# A nanobody against a bacterial thioesterase superfamily protein

Our starting design was a nanobody that sat against a bacterial thioesterase superfamily protein, using all three CDR loops and part of its framework. Every structure and binding outcome here was predicted by computation, not measured.

The target: MSRKAYFSSPSGCPAPLCHTVERTVRFEEVDPMNIVWHGRYPGYFEDGRVALGDMYGIGYMDLYKYKIAAPIKKMQVDYIKPLHFGETFSIETMLHWTEAARMNYEFIIRNSDGEKTTTGCTVQLFVQDGELMMYQPDFFAEMCLKWKENSLSPLRPASR

The starting nanobody: QVQLQESGGGLVQAGGSLRLSCAASGRTSGIYLVGWFRQAPGKEREFVAAVNLVLGTTYNADSVKGRFTISRDNAKNTVSLQMNSLKPEDTAVYYCAALRWNPVTDSISLYWGQGTQVTVSS

A model of the two together, with the target as the first chain:
């Protein structure tokens, strides 16, 4: 079955930035039915966001450096198939282009057979000094400019 | 609170066997997954085996498949790990772990035992 797109992709915008990490379902992550408890998926999405964000200098430590909070305003999780204890899975994270002061992340989780098990998205806004930012922070806008100009290079792999 | 107490550790020659037991006490209603982990000096704690008390399924790490068997004794409220064909690389502190589900709060809590030493001499 097809899925609705989480974000629109207007003609002429850059392709999403992508990064994939792998995880294994841990002992403490399953419910009595031996499937990942539904509440764990936001943490899996966060693992993907951290890895991609650190790769491009827009991670949590970069936000902290500039005293910016990036609260989640929207989260959607679509459960397709369960993950089981001990199963290896991948988290594909995509940052979608936007000129707005937000970060539009999409996620696809796949099991070891390559089947989609979970999809979702998060939308974060930028807050500084307790106030909503109406424009992209300078460091984010600079990254976006390089992204649009096809001159963006990863800083270094996130390994933490 | 749930307390887990391991027993059955000790010194054994390579090729020998040991049986570990994990006894749960306290607020044991809602325990649904019980497992064994082990930690050798200088290494990270690793999964060994588990049993799901709701479904009856068991799980073994690849390194112990065919040699270790996890089982439960409902009458004694214990979970045991039968360890056969022991190798020096099985030497570690073995920890019992349990997950308890609280259906009122829909929360899951993880409990650990204090550990029991298993030493396999060559």
């Amino acid at each position: 079955m097809s899925r609705k797109a989480y974000f629109s992709s207007p003609s002429g915008c850059p392709a999403p930035l992508c990064h994939t990490v792998e995880r294994t379902v841990r002992f403490e992550e399953v419910d009595p039915m031996n499937i990942v408890w539904h509440g764990r998926y936001p943490g899996y999405f966060e693992d993907g966001r951290v890895a991609l964000g650190d790769m491009y200098g827009i991670g949590y430590m970069d936000l902290y450096k500039y005293k910016i909070a990036a609260p989640i305003k929207k989260m959607q999780v679509d459960y397709i198939k369960p993950l089981h204890f001990g199963e290896t899975f991948s988290i594909e994270t995509m940052l979608h282009w936007t000129e707005a002061a937000r970060m539009n992340y999409e996620f696809i989780i796949r099991n070891s057979d390559g089947e989609k098990t979970t999809t979702g998205c998060t939308v974060q806004l930028f807050v500084q000094d307790g106030e909503l930012m109406m424009y992209q922070p300078d460091f984010f806008a600079e990254m976006c400019l390089k992204w649009k100009e096809n001159s963006l290079s990863p800083l270094r792999p996130a390994s933490r | 609170q749930v307390q887990l107490q391991e027993s059955g550790g000790g010194l054994v020659q390579a090729g020998g066997s040991l049986r570990l037991s994990c006894a749960a006490s306290g607020r044991t209603s809602g325990i649904y997954l019980v497992g064994w982990f082990r930690q050798a000096p200088g290494k990270e704690r690793e999964f060994v085996a588990a049993v799901n008390l709701v479904l009856g399924t068991t799980y073994n790490a690849d390194s112990v498949k065919g040699r270790f068997t996890i089982s439960r004794d409902n009458a004694k409220n214990t979970v045991s790990l039968q360890m056969n064909s022991l190798k020096p690389e099985d030497t570690a502190v073995y920890y019992c772990a349990a997950l308890r589900w609280n259906p009122v709060t829909d929360s899951i809590s993880l409990y650990w035992g204090q550990g029991t030493q298993v030493t396999v001499s060559s």

Numbering runs sequentially along each chain, not by an antibody scheme.

The target's Phe27, on a helix, lay among binder Leu33, Phe37, Ala50, Ala97, Leu99 and Leu110. Along the adjoining target loop, binder Tyr32 and Asn52 hydrogen-bonded to the backbones of Val30 and Pro32, respectively, and Tyr59 to Asn34. Binder Leu55, Trp101 and Ile108 also rested on that loop, while Phe47 and Tyr59 met the target's Phe85 on a strand.

## L33V

Variant L33V, in CDR1, was predicted to lower affinity sharply. Leucine had rested against target Phe27, and with valine no reliable binding arrangement emerged. The shorter side chain probably left a gap beside that ring.

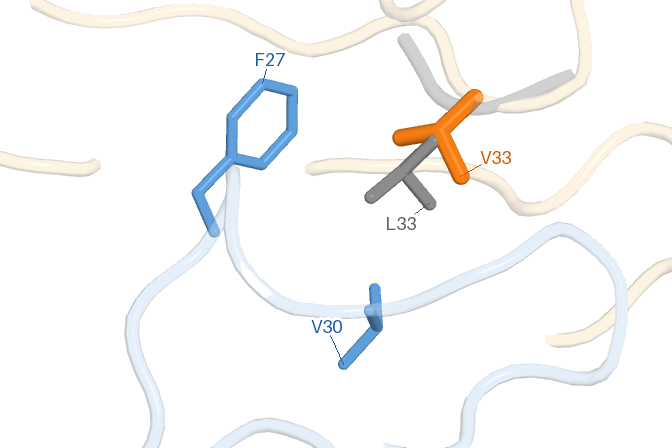
L33V with target Phe27 and Val30, showing the old side chain in gray, the new in orange and the target's residues in blue. Here and below, any dashes link polar atoms that lie close in one sampled model; the discussion ignores those that don't recur across predictions.

## S109T

For S109T, the predicted call was essentially unchanged binding. Neither serine nor threonine at this CDR3 position kept a steady hold on the target, so the extra methyl group presumably mattered little. The starting design remained the parent.

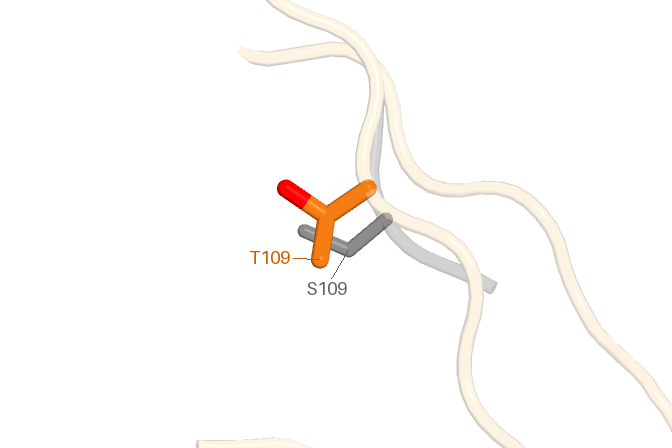
S109T, with no target residue near enough to be drawn.

## L33Y

L33Y came in as a large predicted regression from the parent. Leucine's contact with target Phe27 gave way to an uncertain placement of the whole binder. Either the ring's bulk or its polar hydroxyl could have been responsible.

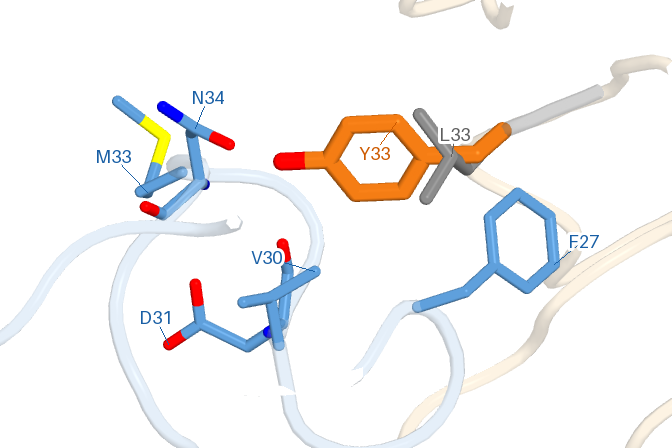
L33Y laid onto the parent's pose, with target Phe27, Val30, Asp31, Met33 and Asn34.

## Y32S

Y32S underperformed the parent in predicted binding. In CDR1, Tyr32 had hydrogen-bonded to the target's Val30 backbone and lain against Asp31 and Pro32. Serine kept only the Pro32 contact. A new hydrogen bond from binder Asp106 to target Trp37 apparently did not make up the loss.

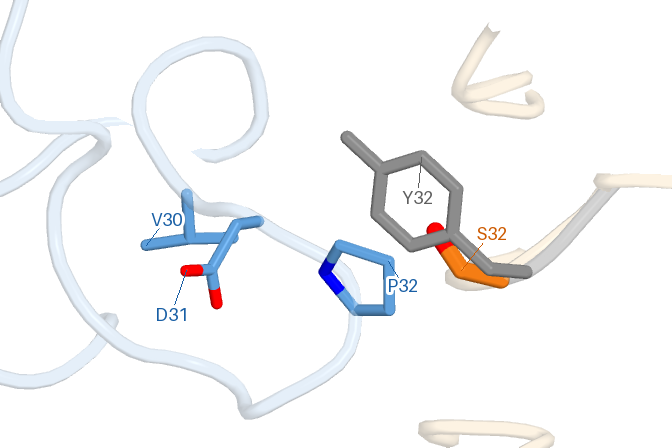
Y32S with target Val30, Asp31 and Pro32.

## I108R

I108R seemed neutral for modelled binding. In CDR3, isoleucine had touched target Asp31 and Trp37. Arginine kept Trp37 and formed no salt bridge with Asp31, its long aliphatic stem perhaps standing in for isoleucine. The mutation was not kept.

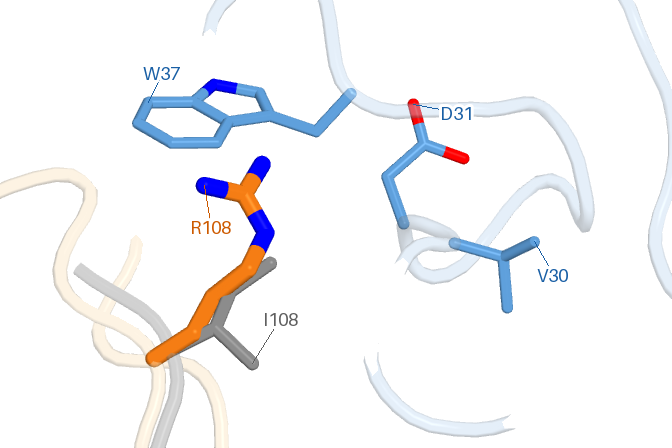
I108R with target Val30, Asp31 and Trp37.

## Y32Q

Variant Y32Q was computed to be strongly affinity-lowering. Tyrosine had held the target loop from Val30 to Pro32, whereas glutamine left the binder without a dependable pose. A flexible amide probably could not replace the ring, though the contacts did not explain why it fared worse than serine.

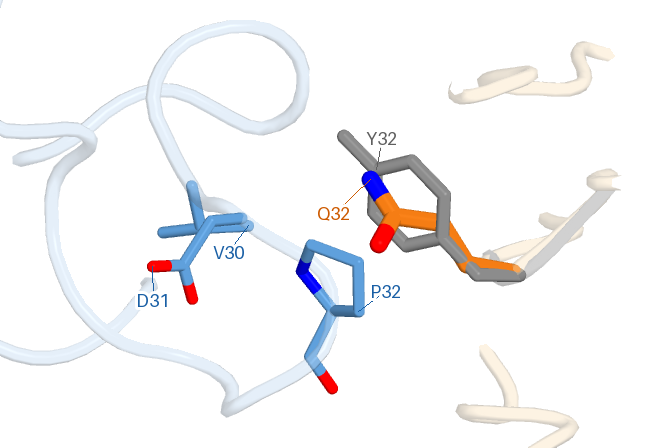
Y32Q laid onto the parent's pose, with target Val30, Asp31 and Pro32.

## L33F

For L33F, the predicted call was enhanced binding. Leucine had reached only Phe27 on the target; phenylalanine kept that contact and added Val30, Asn34 and Phe85. Its ring seemed to fill a largely nonpolar space between helix, loop and strand, which pointed to the hydroxyl as tyrosine's earlier problem. This variant became the parent.

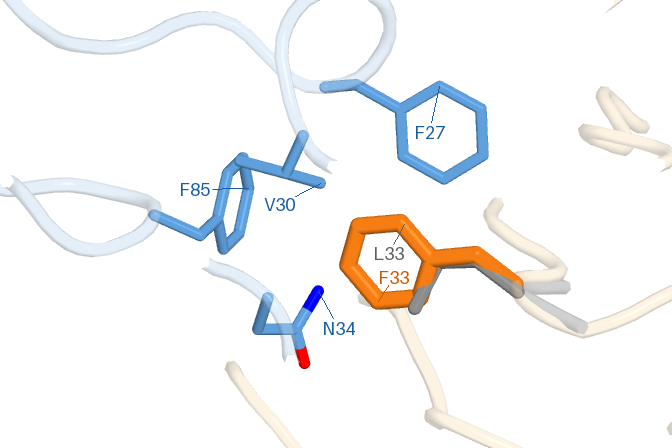
L33F with target Phe27, Val30, Asn34 and Phe85.

## F33E

F33E was a steep predicted step down from the new parent. The ring had spanned target Phe27, Val30, Asn34 and Phe85, and with glutamate no convincing complex formed. Burying a negative charge among mostly nonpolar neighbours was probably too costly.

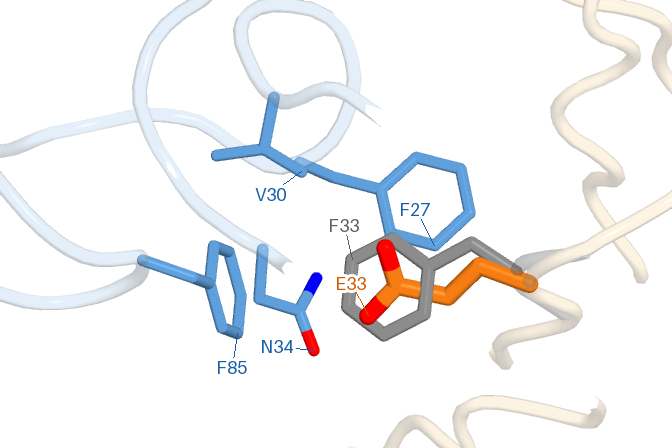
F33E laid onto the parent's pose, with target Phe27, Val30, Asn34 and Phe85.

## V34R

V34R fell far short of the parent in predicted binding. This CDR1 valine had only grazed target Phe27, yet the arginine variant could not be placed reliably. The position usually faces a nanobody's core, where a long, charged side chain might disturb the fold.

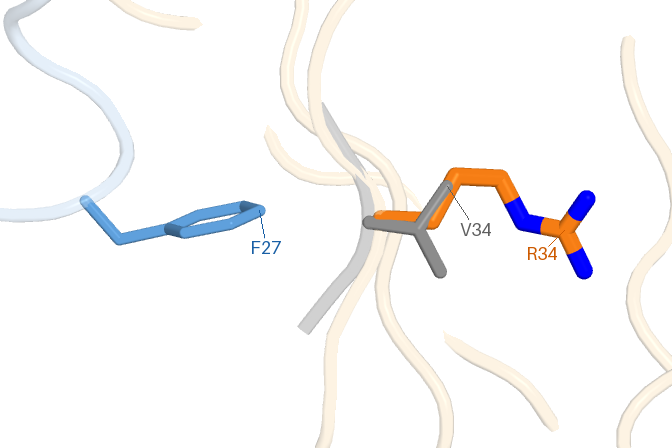
V34R laid onto the parent's pose, with target Phe27.

## L55A

L55A seemed to hurt modelled binding. In CDR2, leucine had leaned on target Met33, while alanine made no lasting contact. Binder Asn52 also lost its hydrogen bond to target Pro32, and Tyr59 its packing against target Asn34, although Tyr32 gained packing against target Val30. The leucine may therefore have steadied its CDR2 neighbours.

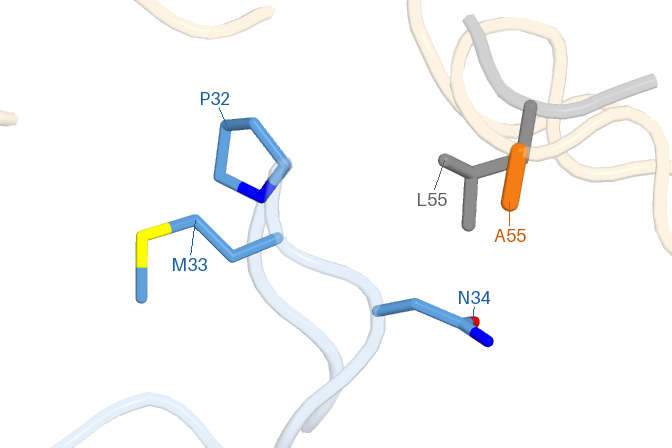
L55A with target Pro32, Met33 and Asn34.

## L99I

Variant L99I was predicted to lower affinity. Both isomers met target Phe27 and Glu28 from CDR3, but binder Trp101 lost target Pro32 while binder Leu110 gained Glu28. Branching closer to the backbone may have nudged CDR3 into a poorer fit.

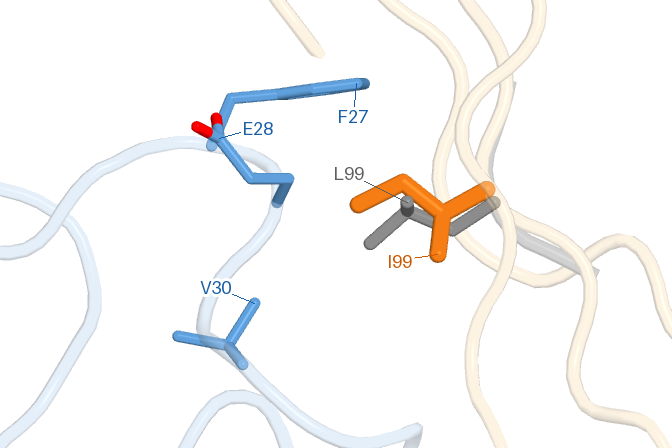
L99I with target Phe27, Glu28 and Val30.

## V54L

For V54L, the prediction was no real change in binding. This CDR2 valine had skimmed target Pro32, and leucine skimmed both Pro32 and Met33, apparently too lightly to matter. The parent kept its valine.

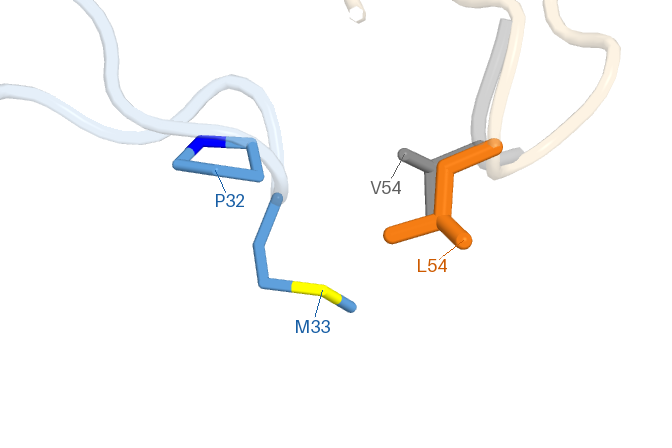
V54L with target Pro32 and Met33.

## G35L

G35L marked a large predicted regression from the parent. This CDR1 glycine had lain just within reach of target Phe27, and leucine left no trustworthy pose. Having no side chain here probably made room for the target's ring.

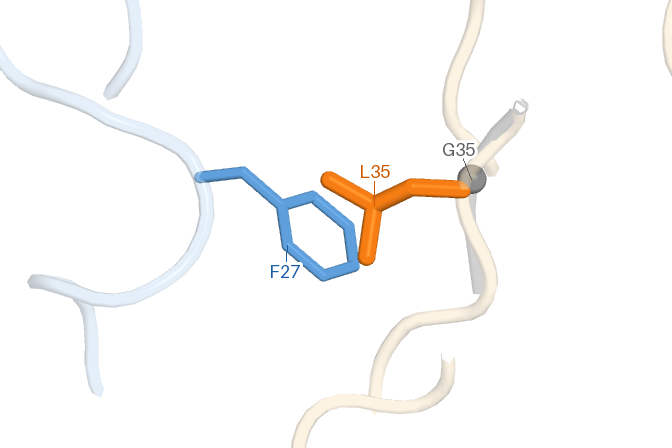
G35L laid onto the parent's pose, with target Phe27.

## W101Y

W101Y roughly matched the parent in predicted binding. Tryptophan and tyrosine both lay against target Pro32 from CDR3, suggesting that either aromatic face could cover the proline. Tryptophan stayed.

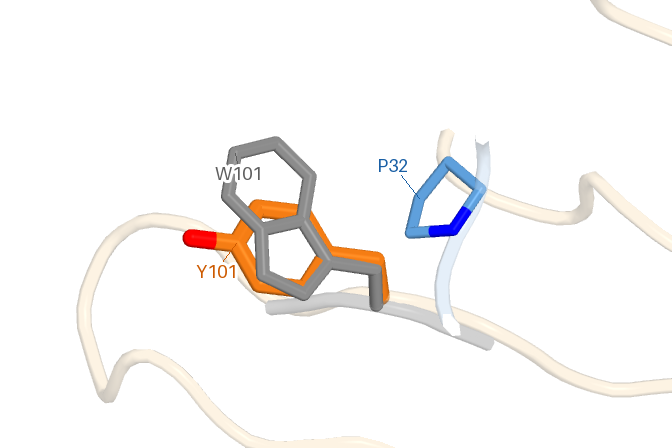
W101Y with target Pro32.

## I108P

I108P seemed to help modelled binding. Proline kept isoleucine's contact with target Trp37 and gave up Asp31, but binder Trp101 now reached both, and binder Asp106 made a backbone hydrogen bond to Trp37. Proline restricts the backbone, so it may have favored a CDR3 shape that brought those neighbours in. This variant, which also carried L33F, became the parent.

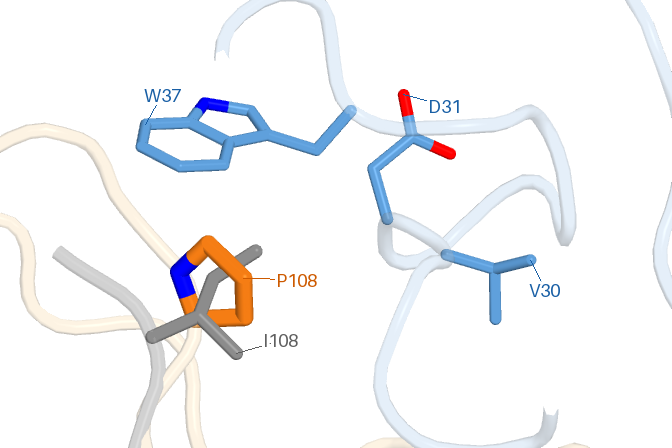
I108P with target Val30, Asp31 and Trp37.

## Y32R

Variant Y32R was computed to lower affinity greatly. Tyrosine's hold on target Val30, Asp31 and Pro32 vanished, and the binder took a different pose, with arginine forming salt bridges to target Glu46 and Asp47. Those charge pairs apparently could not replace the original fit.

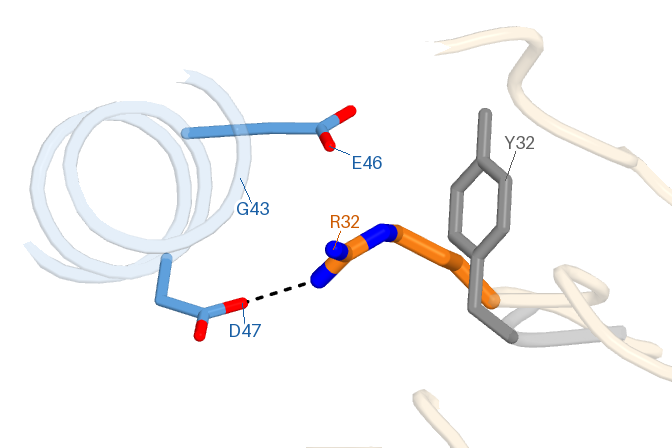
Y32R with the parent laid onto the new pose, near target Gly43, Glu46 and Asp47.

## F33Y

For F33Y, the predicted call was much weaker binding. Phenylalanine had nestled among target Phe27, Val30, Asn34 and Phe85. With tyrosine the binder sat differently, the new side chain hydrogen-bonding to target Asp54 and touching Asp54 and Met61. As with L33Y, the original site seemed unable to accommodate a hydroxyl.

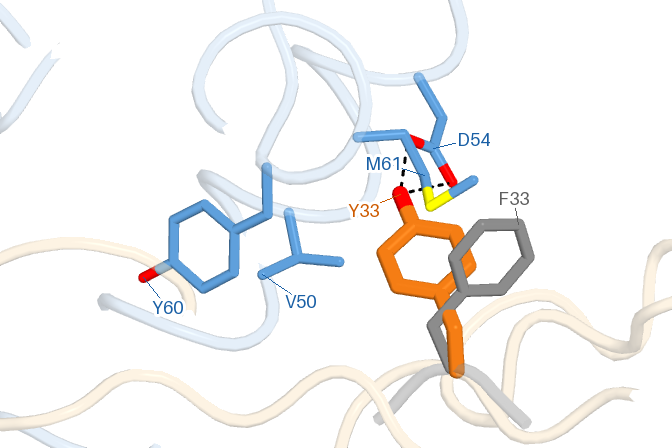
F33Y with the parent laid onto the new pose, near target Val50, Asp54, Tyr60 and Met61.

## P108Y

P108Y was a predicted step back from the parent. Tyrosine touched target Asp31 as well as Trp37, but binder Trp101 lost both, and binder Asp106 lost its backbone hydrogen bond. The gains that had arrived with proline left with it, supporting a role for loop shape.

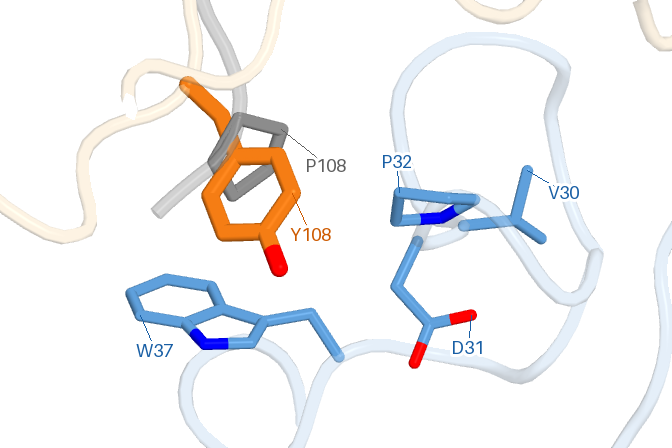
P108Y with target Val30, Asp31, Pro32 and Trp37.

## L33F with I108P

The best design carried L33F and I108P. It was predicted to bind far better than the start, with a confidently modelled interface.

Its sequence: QVQLQESGGGLVQAGGSLRLSCAASGRTSGIYFVGWFRQAPGKEREFVAAVNLVLGTTYNADSVKGRFTISRDNAKNTVSLQMNSLKPEDTAVYYCAALRWNPVTDSPSLYWGQGTQVTVSS

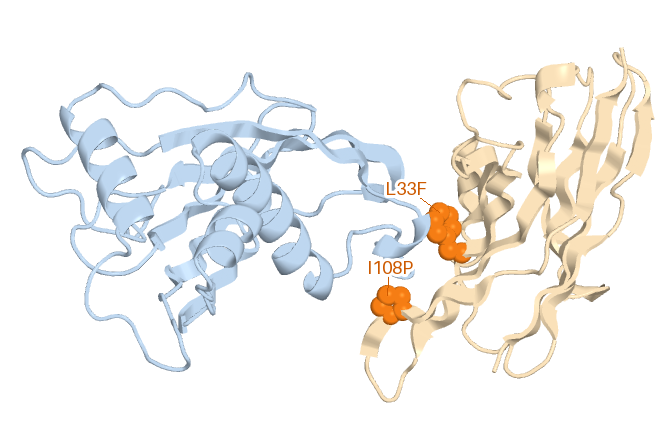
The whole final complex, with the target pale blue, the binder pale orange and the side chains changed by L33F and I108P as orange spheres.

So what did this target want? The predictions favored a nonpolar cradle around its Phe27, with binder Phe33 reaching on to target Val30, Asn34 and Phe85. Leucine was preferred to isoleucine at binder position 99, and Val34 and Gly35 were best left alone.

Along the target loop, they favored binder Tyr32 for its ring and its hydrogen bond, Leu55 against target Met33, and an aromatic at 101 over target Pro32. Proline did best at 108, beside target Trp37, probably by shaping CDR3. Binder Asn52 and Tyr59 supplied further hydrogen bonds, though neither was varied.

The predictions argued against shortening Leu55, replacing Tyr32, crowding binder positions 34 and 35, or putting anything small, charged or hydroxyl-bearing at 33. Above all, they favored a close, nonpolar fit around the target's Phe27 and a firm hold on the loop beside it.